Client: The target is nucleoid-associated protein HNE_0371 from Hyphomonas neptunium.

Target sequence: MKDLAQIMQQAQAMQAKMAEVQQKIENTEADGVAGAGLVRVKLRGKGELISVTIDKSLMGDDPEIVEDLIKAAHSDARKRLDQAMEDAMKTATAGFGGMLPGFKLPF

Starting binder: LSPEERRSARRVARSFARVARISSPPMALDVARMQRAFVMTLRAQADPGDERASAYLDRIARDFLEEVGPNPEIERIVRAS

Folding the sequences together gives this model.
Amino acid sequence: MKDLAQIMQQAQAMQAKMAEVQQKIENTEADGVAGAGLVRVKLRGKGELISVTIDKSLMGDDPEIVEDLIKAAHSDARKRLDQAMEDAMKTATAGFGGMLPGFKLPF
Amino acid sequence: LSPEERRSARRVARSFARVARISSPPMALDVARMQRAFVMTLRAQADPGDERASAYLDRIARDFLEEVGPNPEIERIVRAS
Repeated sequence: MKDLAQIMQQAQAMQAKMAEVQQKIENTEADGVAGAGLVRVKLRGKGELISVTIDKSLMGDDPEIVEDLIKAAHSDARKRLDQAMEDAMKTATAGFGGMLPGFKLPF
Repeated sequence: LSPEERRSARRVARSFARVARISSPPMALDVARMQRAFVMTLRAQADPGDERASAYLDRIARDFLEEVGPNPEIERIVRAS
């Protein structure tokens, strides 16, 4: 029979690890590209748009083409950012299954 | 729960809530399930009929939902504890 003090000590370890996850997620950046690299978008954290880089060769093109490439690059960046966050969560919580009785990791 | 244990439990729940707030929707549900498991574990350690412990654990669940914000699916997960 585990006493409550033991359970709370393990919960404190979980809390510390979740704080690490929060910091990692907030500081994670991802680049997305489209048009064979002619457009690049950088996102951070929850999706903050950090930069958009557009190759000069596009500066005379139909605006709709450039807009579509920006959307595609953003989609690529979002996908990579989500994957990085998921990986960070998996790594940080790898030991949680053994910390609390009956606790099941969702992934 | 002692006063120290109450403070510690609250810190844990707040950490889950902060991660859930910045997570994608699927990940936020996973974090909510972790929070539910934590509360269920504490309930299993409480004496049956201990109304003060039960009320405190309900408060921790409410505080989590309040910090995460309106989300019926997360609310359903957390209230199942």

Consultant: All the structures and binding outcomes here are computational estimates, and none has been measured.

Client: Tell me if Phe16Tyr, Val19Leu, Ile22Arg and Phe38Asn in the binder compromise binding.

Consultant: No, predicted binding is intact, and the starting design remains the baseline. Arg22 forms a salt bridge with target Glu26 but sits near the like charge of target Lys46. Leu19 trades target Gln22 for Met89, Tyr16 loses target Met14, and Asn38 moves from target Ala11 to Met14. These gains and losses may cancel.

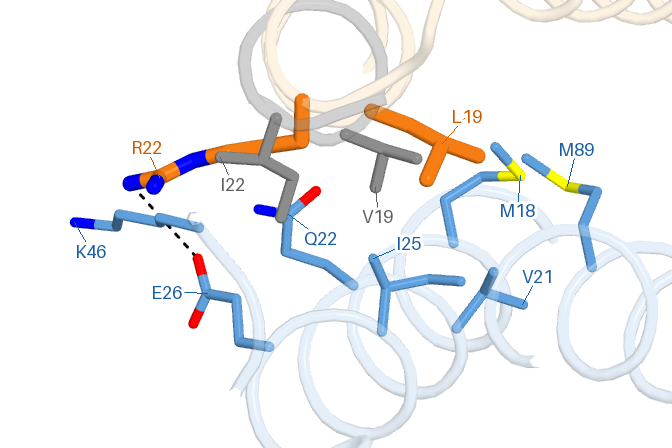
Val19Leu and Ile22Arg near target Met18, Glu26 and Lys46, with old side chains gray, new ones orange and target residues blue. Here and below, any dashes link polar atoms that lie close in one sampled model; the text counts only contacts that most of the models share.

Client: Would you expect Glu5Met to help this binder engage the target?

Consultant: No, modelled engagement seems unaffected, so the baseline stays. Glu5 lies against target Leu4 and Met8, and methionine shifts to Ile7 and Met8. A greasier side chain seems to exchange one hydrophobic contact for another.

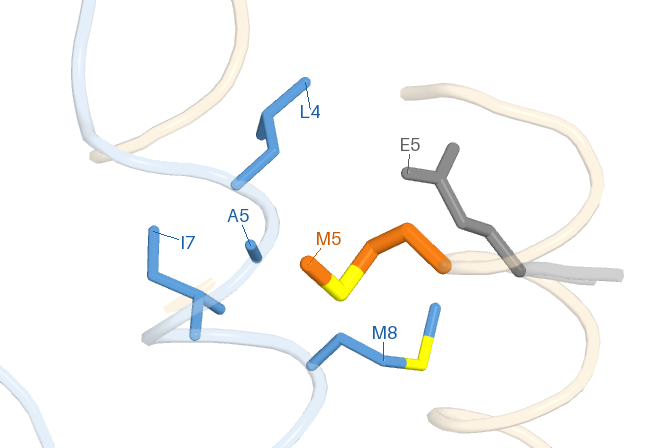
Glu5Met beside target Leu4, Ile7 and Met8.

Client: Is binding worse or better with Arg18Glu, Asp30Gln, Met34Val and Gln45Ser?

Consultant: Worse, by prediction, so none is kept. The short, branched Val34 picks up target Leu105 but no longer reaches Thr93 or Phe96. Gln30 loses target Pro106, Ser45 loses target Ile7, and Glu18 only grazes target Gln22. The interface thins in several places, so no single mutation can be blamed.

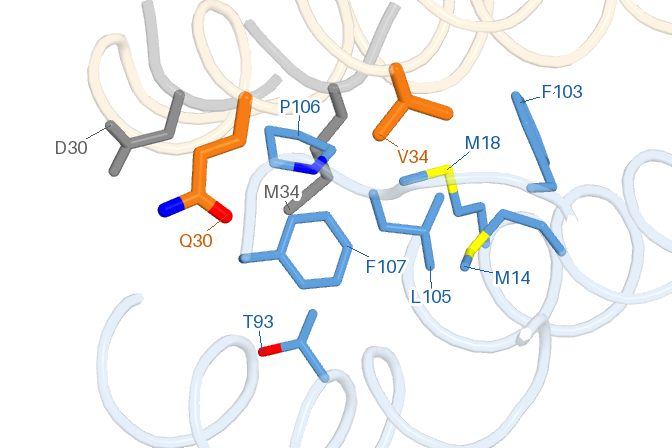
Met34Val and Asp30Gln near target Thr93, Pro106 and Phe107.

Client: Is the Met34Phe variant a stronger binder than the baseline?

Consultant: Yes, it is predicted to be much stronger and becomes the baseline. Binder Met34, in the second helix, touches target Thr93, Phe96, Phe103, Pro106 and Phe107. Phenylalanine keeps them all and adds target Met14, Met18 and Leu105. The broad ring probably fills this hydrophobic pocket more fully, linking the target's first helix to its C-terminal tail.

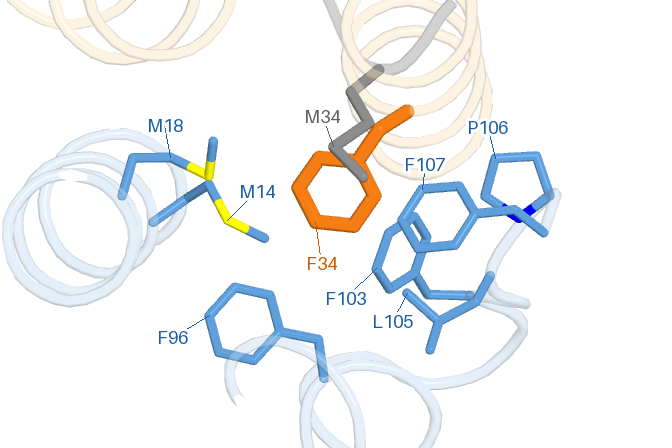
Met34Phe among target Met14, Met18, Phe96, Phe103 and Leu105.

Client: Would Ser8His, Ser24Pro, Phe34Met and Phe38Leu help or hurt the interaction?

Consultant: Help, according to the prediction, and all four enter the baseline. Ser8 hardly reaches target Met8 and Gln12, whereas His8 rests on both and hydrogen-bonds to Gln12. Pro24 adds target Met85 to its Asp82 contact and may stiffen the binder's loop. Met34 and Leu38 touch fewer target residues than the rings they replace, so the gain may come from positions 8 and 24, though neither is tested alone.

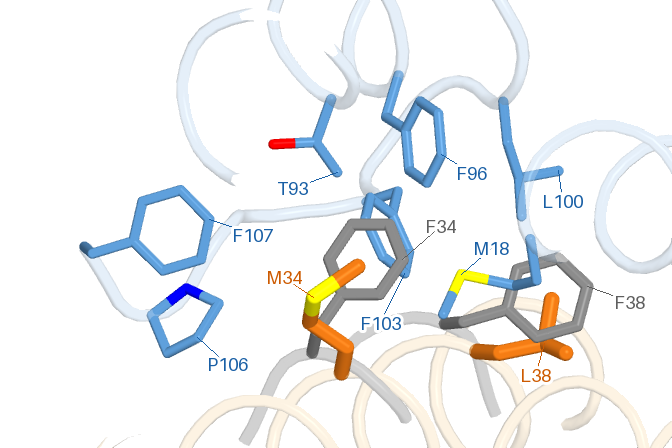
Phe34Met and Phe38Leu near target Met18, Phe96, Leu100 and Phe103.

Client: How do Val12Phe, Leu38Phe, Asp47Asn and Arg52Phe alter the way the binder recognises the target?

Consultant: Predicted recognition is essentially unchanged, as is the baseline. Phe38 regains target Ala11, Leu100 and Phe103, Phe12 adds target Met14, and Asn47 hydrogen-bonds to target Lys2. However, binder Leu42 loses target Ile7 and Ala11, and position 52 slips away from target Leu4. The extra bulk may redistribute packing without improving it.

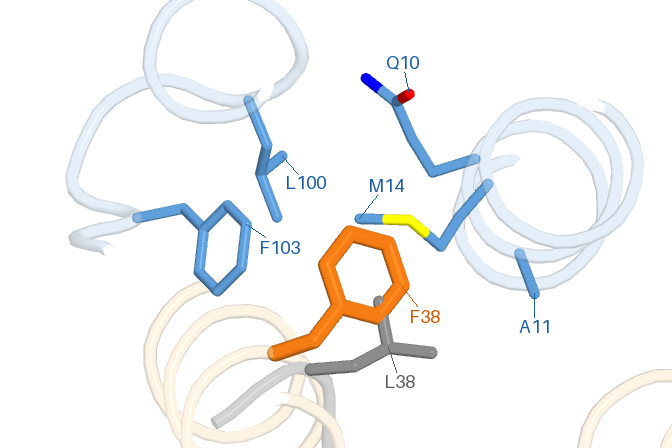
Leu38Phe near target Ala11, Met14, Leu100 and Phe103.

Client: Tell me if Arg11Gln, Ile22Ser, Asp30Gln and Val78Leu compromise binding.

Consultant: Yes, predicted binding is severely compromised, and the baseline stands. No reliable bound arrangement emerges, so the new contacts cannot be read. In the baseline, Ile22 touches target Gln22, Ile25, Glu26 and Lys46, and Asp30 touches target Pro106 and Phe107. Binder Arg11 and Val78 make little or no contact, leaving positions 22 and 30 as the likelier suspects.

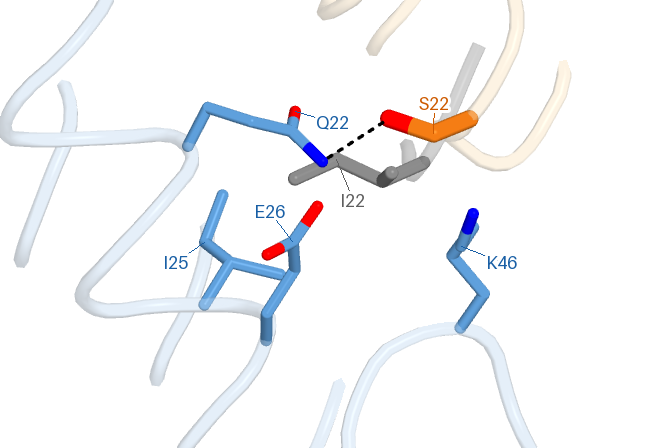
Ile22Ser with target Gln22, Ile25, Glu26 and Lys46.

Client: Would you expect Leu1Phe, Glu5Asn, His8Leu and Tyr56Arg to help the binder engage the target?

Consultant: No, they should greatly hinder engagement, and none is carried forward. Tyr56, in the binder's third helix, covers target Leu4, Ile7, Met8 and Ala11, while arginine finds no stable contact there. Leu8 cannot hydrogen-bond to target Gln12, and Asn5 loses target Leu4, although Phe1 gains it. Replacing a ring with a charge on that hydrophobic face is plausibly part of the cost.

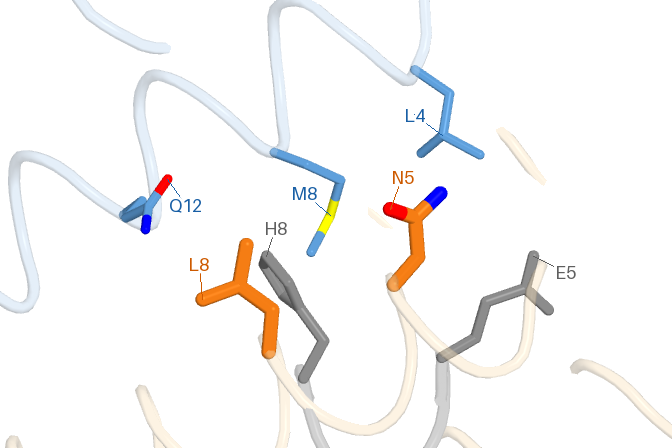
His8Leu and Glu5Asn beside target Leu4, Met8 and Gln12.

Client: Is binding worse or better with Phe16Leu, Arg21Met, Met27Lys and Leu57Phe?

Consultant: Far worse in the model, so the baseline holds. Binder Met27 nestles among target Ile25, Met85, Glu86 and Met89, but lysine retains only Met89. Its charge probably suits this largely nonpolar patch poorly. Leu16 also loses target Met14, while positions 21 and 57 keep similar contacts.

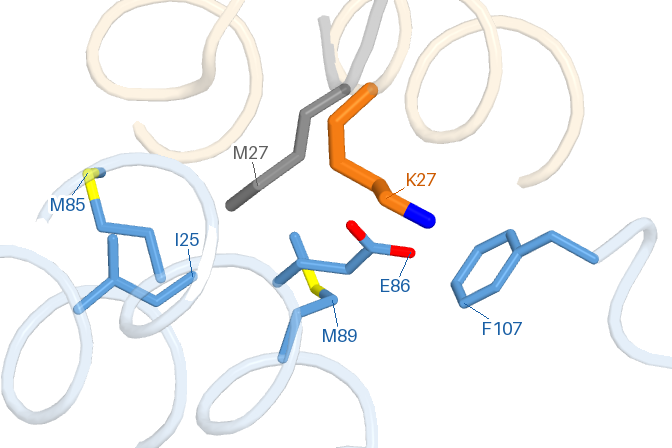
Met27Lys near target Ile25, Met85, Glu86 and Met89.

Client: Is the variant with Glu5Phe, Phe16Tyr, Val19Ile and Arg33Trp a stronger binder than the baseline?

Consultant: No, it is predicted to be much weaker and is dropped. Ile19 loses target Val21, and binder Met34 loses target Pro106, but Phe5, Tyr16 and Trp33 keep their predecessors' partners. These modest changes do not explain so large a decline.

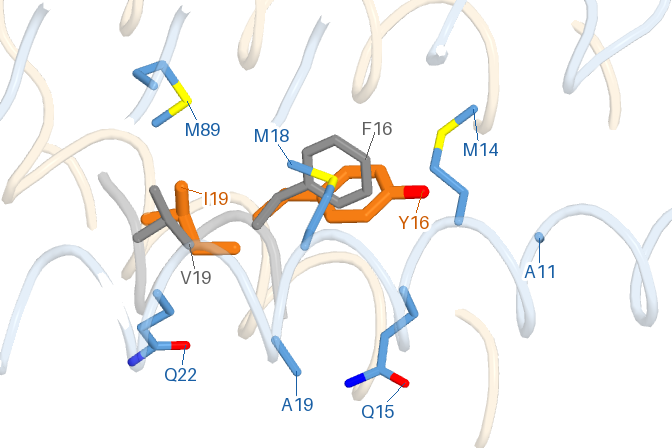
Val19Ile and Phe16Tyr near target Met14, Met18 and Gln22.

Client: Would Arg11Val, Val12Ser, Met34Arg and Thr41Asp help or hurt the interaction?

Consultant: They are predicted to hurt badly, so the baseline remains. Arg34 hydrogen-bonds to target Thr93 and touches Met89, but gives up Met18, Phe96, Leu105 and Pro106. Asp41 withdraws from target Leu100 and Gly102, and binder Asp30 and Arg33 lose the tail too. Val11 and Ser12 both touch target Gln15. Placing charges against the oily tail probably loosens the binder's hold on it.

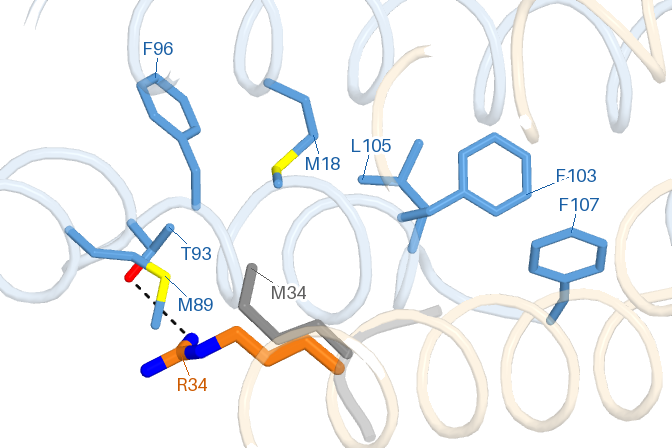
Met34Arg near target Met89, Thr93, Phe96 and Leu105.

Client: How does Ile22Ser alone alter recognition of the target?

Consultant: Modelled recognition is about the same, and the baseline keeps isoleucine. Serine loses target Glu26 and Lys46 but still touches Ile25 and hydrogen-bonds to target Gln22. This partly polar site apparently tolerates a small polar residue, so Ile22Ser by itself does not explain the earlier collapse.

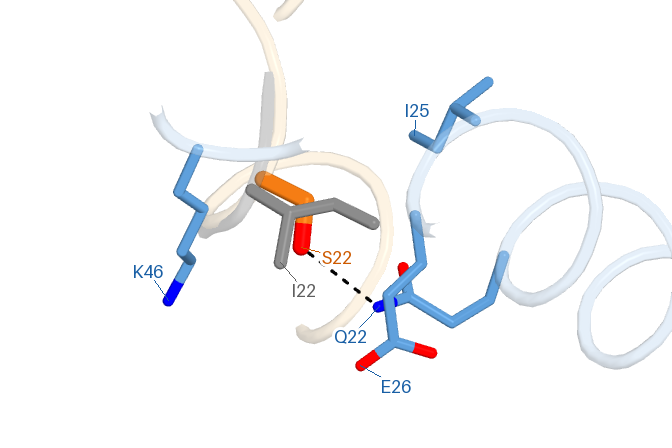
Ile22Ser alone, beside target Gln22, Ile25, Glu26 and Lys46.

Client: Tell me if Glu5Arg compromises binding.

Consultant: No, computed binding is intact, though no better, so the baseline stays. Arginine lies against target Leu4 and Met8 just as glutamate does. Since methionine is also tolerated, the contact probably uses the side chain's carbon stem, with little regard for charge.

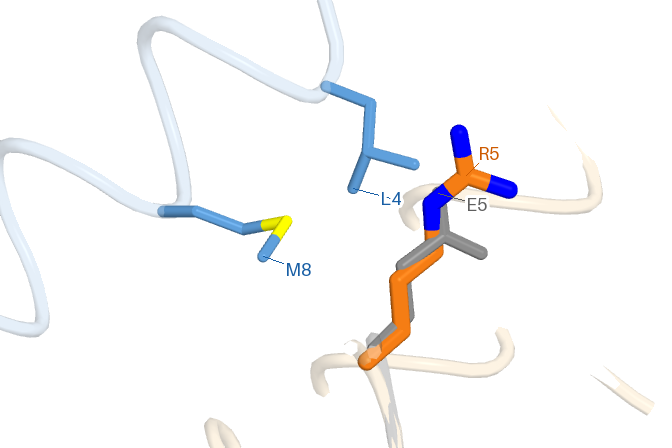
Glu5Arg beside target Leu4 and Met8.

Client: Would you expect Asp30Gln alone to help the binder engage the target?

Consultant: No, it should hinder engagement greatly, so Asp30 stays. Glutamine still touches target Pro106 and Phe107, and little shifts elsewhere, so contacts do not explain the loss. Aspartate's charge or shorter length may matter. The mutation could also account for much of the decline in both earlier designs containing it.

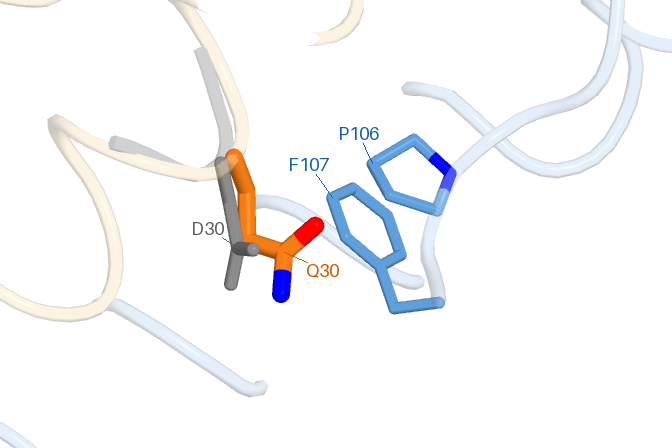
Asp30Gln beside target Pro106 and Phe107.

Client: Is binding worse or better with Glu5Trp, Val12Asn, Ile22Tyr and Arg52Tyr?

Consultant: Much worse, as predicted, and all are discarded. Tyr22 leaves the target's first helix for Met85, Glu86 and Met89, suggesting that the binder sits differently. Trp5 keeps its partners, and Asn12 trades target Ala11 for a hydrogen bond to Gln15. Meanwhile, binder His8 loses target Gln12, and Tyr52 has no lasting contact. The added bulk may disturb the overall fit.

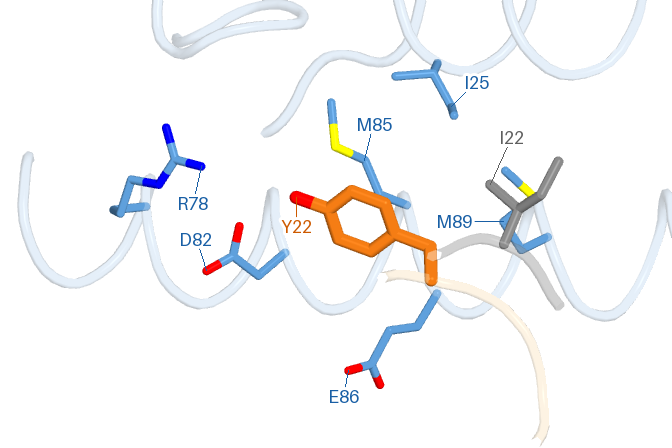
Ile22Tyr near target Met85, Glu86 and Met89, with the old binder overlaid on the new pose.

Client: Is the Asp47Pro variant a stronger binder than the baseline?

Consultant: No, it is predicted to be equivalent, so the baseline stays. Both residues touch target Met1 from a binder loop. Binder Ala46 and Leu57 lose target Ile7 at no apparent cost, suggesting that this edge of the interface is forgiving.

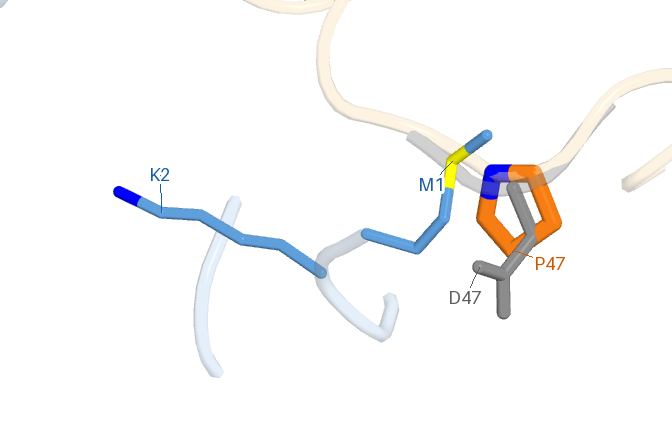
Asp47Pro beside target Met1 and Lys2.

Client: Would Ser23Thr, Arg33Ile, Ala37Ile and Thr41Tyr help or hurt the interaction?

Consultant: Hurt, by prediction, and none is adopted. Tyr41 spreads over target Leu100 through Phe103 and hydrogen-bonds to the Pro101 backbone. Ile37 adds target Leu105 and Pro106, Thr23 gains target Ile25, and Ile33 keeps target Pro106. Yet binder Asp30 and Met34 lose target Pro106, and binder Met27 loses target Ile25. The larger side chains may displace more useful contacts.

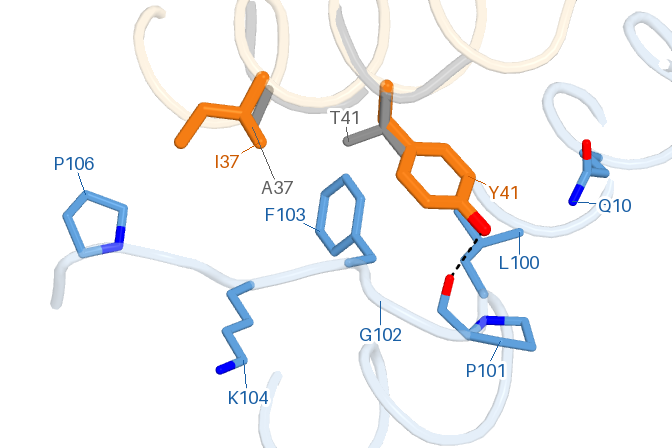
Thr41Tyr and Ala37Ile near target Leu100, Pro101, Phe103 and Pro106.

Client: How does Asp47Val alter recognition of the target?

Consultant: Predicted recognition is unchanged, and the baseline keeps aspartate. Valine still touches target Met1 and adds a backbone-to-backbone hydrogen bond with target Lys2. Like the proline result, this suggests that the side chain here matters little.

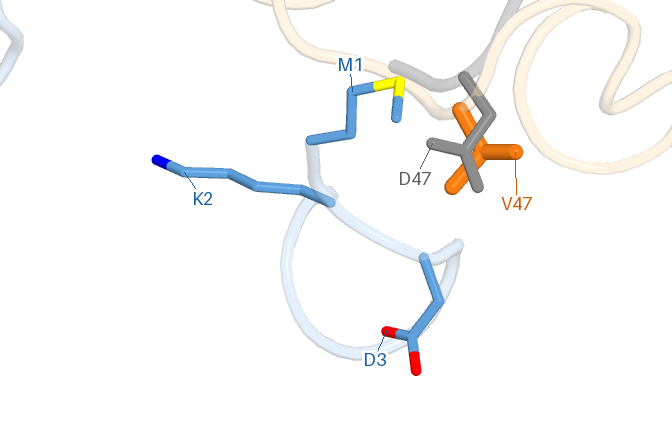
Asp47Val near target Met1, Lys2 and Asp3.

Client: Tell me if Leu1Ile, Arg18Glu, Met34Gln and Arg52Met compromise binding.

Consultant: Yes, predicted binding is compromised, so the baseline stands. Gln34 retains only target Pro106, losing Met18, Thr93, Phe96 and Leu105. It is about as long as methionine, which points to polarity as a problem in this pocket. Glu18 also loosens from target Gln22, and positions 1 and 52 from target Leu4, so the blame may be shared.

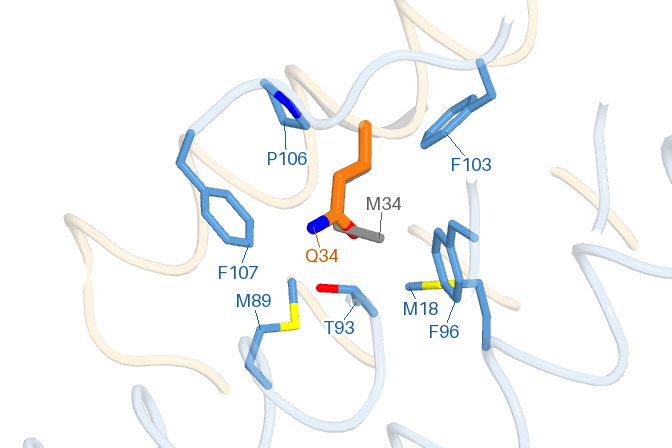
Met34Gln near target Met18, Thr93, Phe96 and Pro106.

Client: Which design is best overall?

Consultant: The one carrying Ser8His, Ser24Pro and Phe38Leu, with position 34 back at methionine. It has a confidently modelled interface and is predicted to bind far better than the start.

Final binder: LSPEERRHARRVARSFARVARISPPPMALDVARMQRALVMTLRAQADPGDERASAYLDRIARDFLEEVGPNPEIERIVRAS

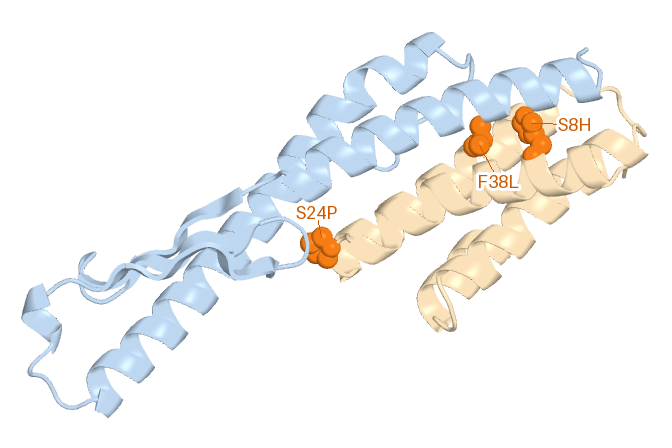
The whole final complex, with the target pale blue, the binder pale orange and side chains that differ from the start as orange spheres.

Client: What does this target want from a binder?

Consultant: The predictions favor hydrophobic coverage of the target's first helix and C-terminal region. Binder position 34 suits a large nonpolar residue against target Met18, Phe96 and the tail. Phenylalanine gives the only gain from a single mutation, and methionine serves in the best design. Binder Asp30, beside target Pro106 and Phe107, should stay, since even glutamine is costly.

Evidence from grouped mutations is less certain. It favors binder Met27 against target Met85 and Met89, Tyr56 over target Leu4 through Ala11, His8 hydrogen-bonding to target Gln12, and Pro24 beside target Asp82 and Met85. Binder Phe16 and Val19 supply nonpolar packing around target Met18.

Binder positions 5, 22 and 47 accept some substitutions without a predicted gain. The predictions argue against short or polar residues at 34, new charges at 27, 41 or 56, and bulk at 37 and 41 that may crowd the target's tail.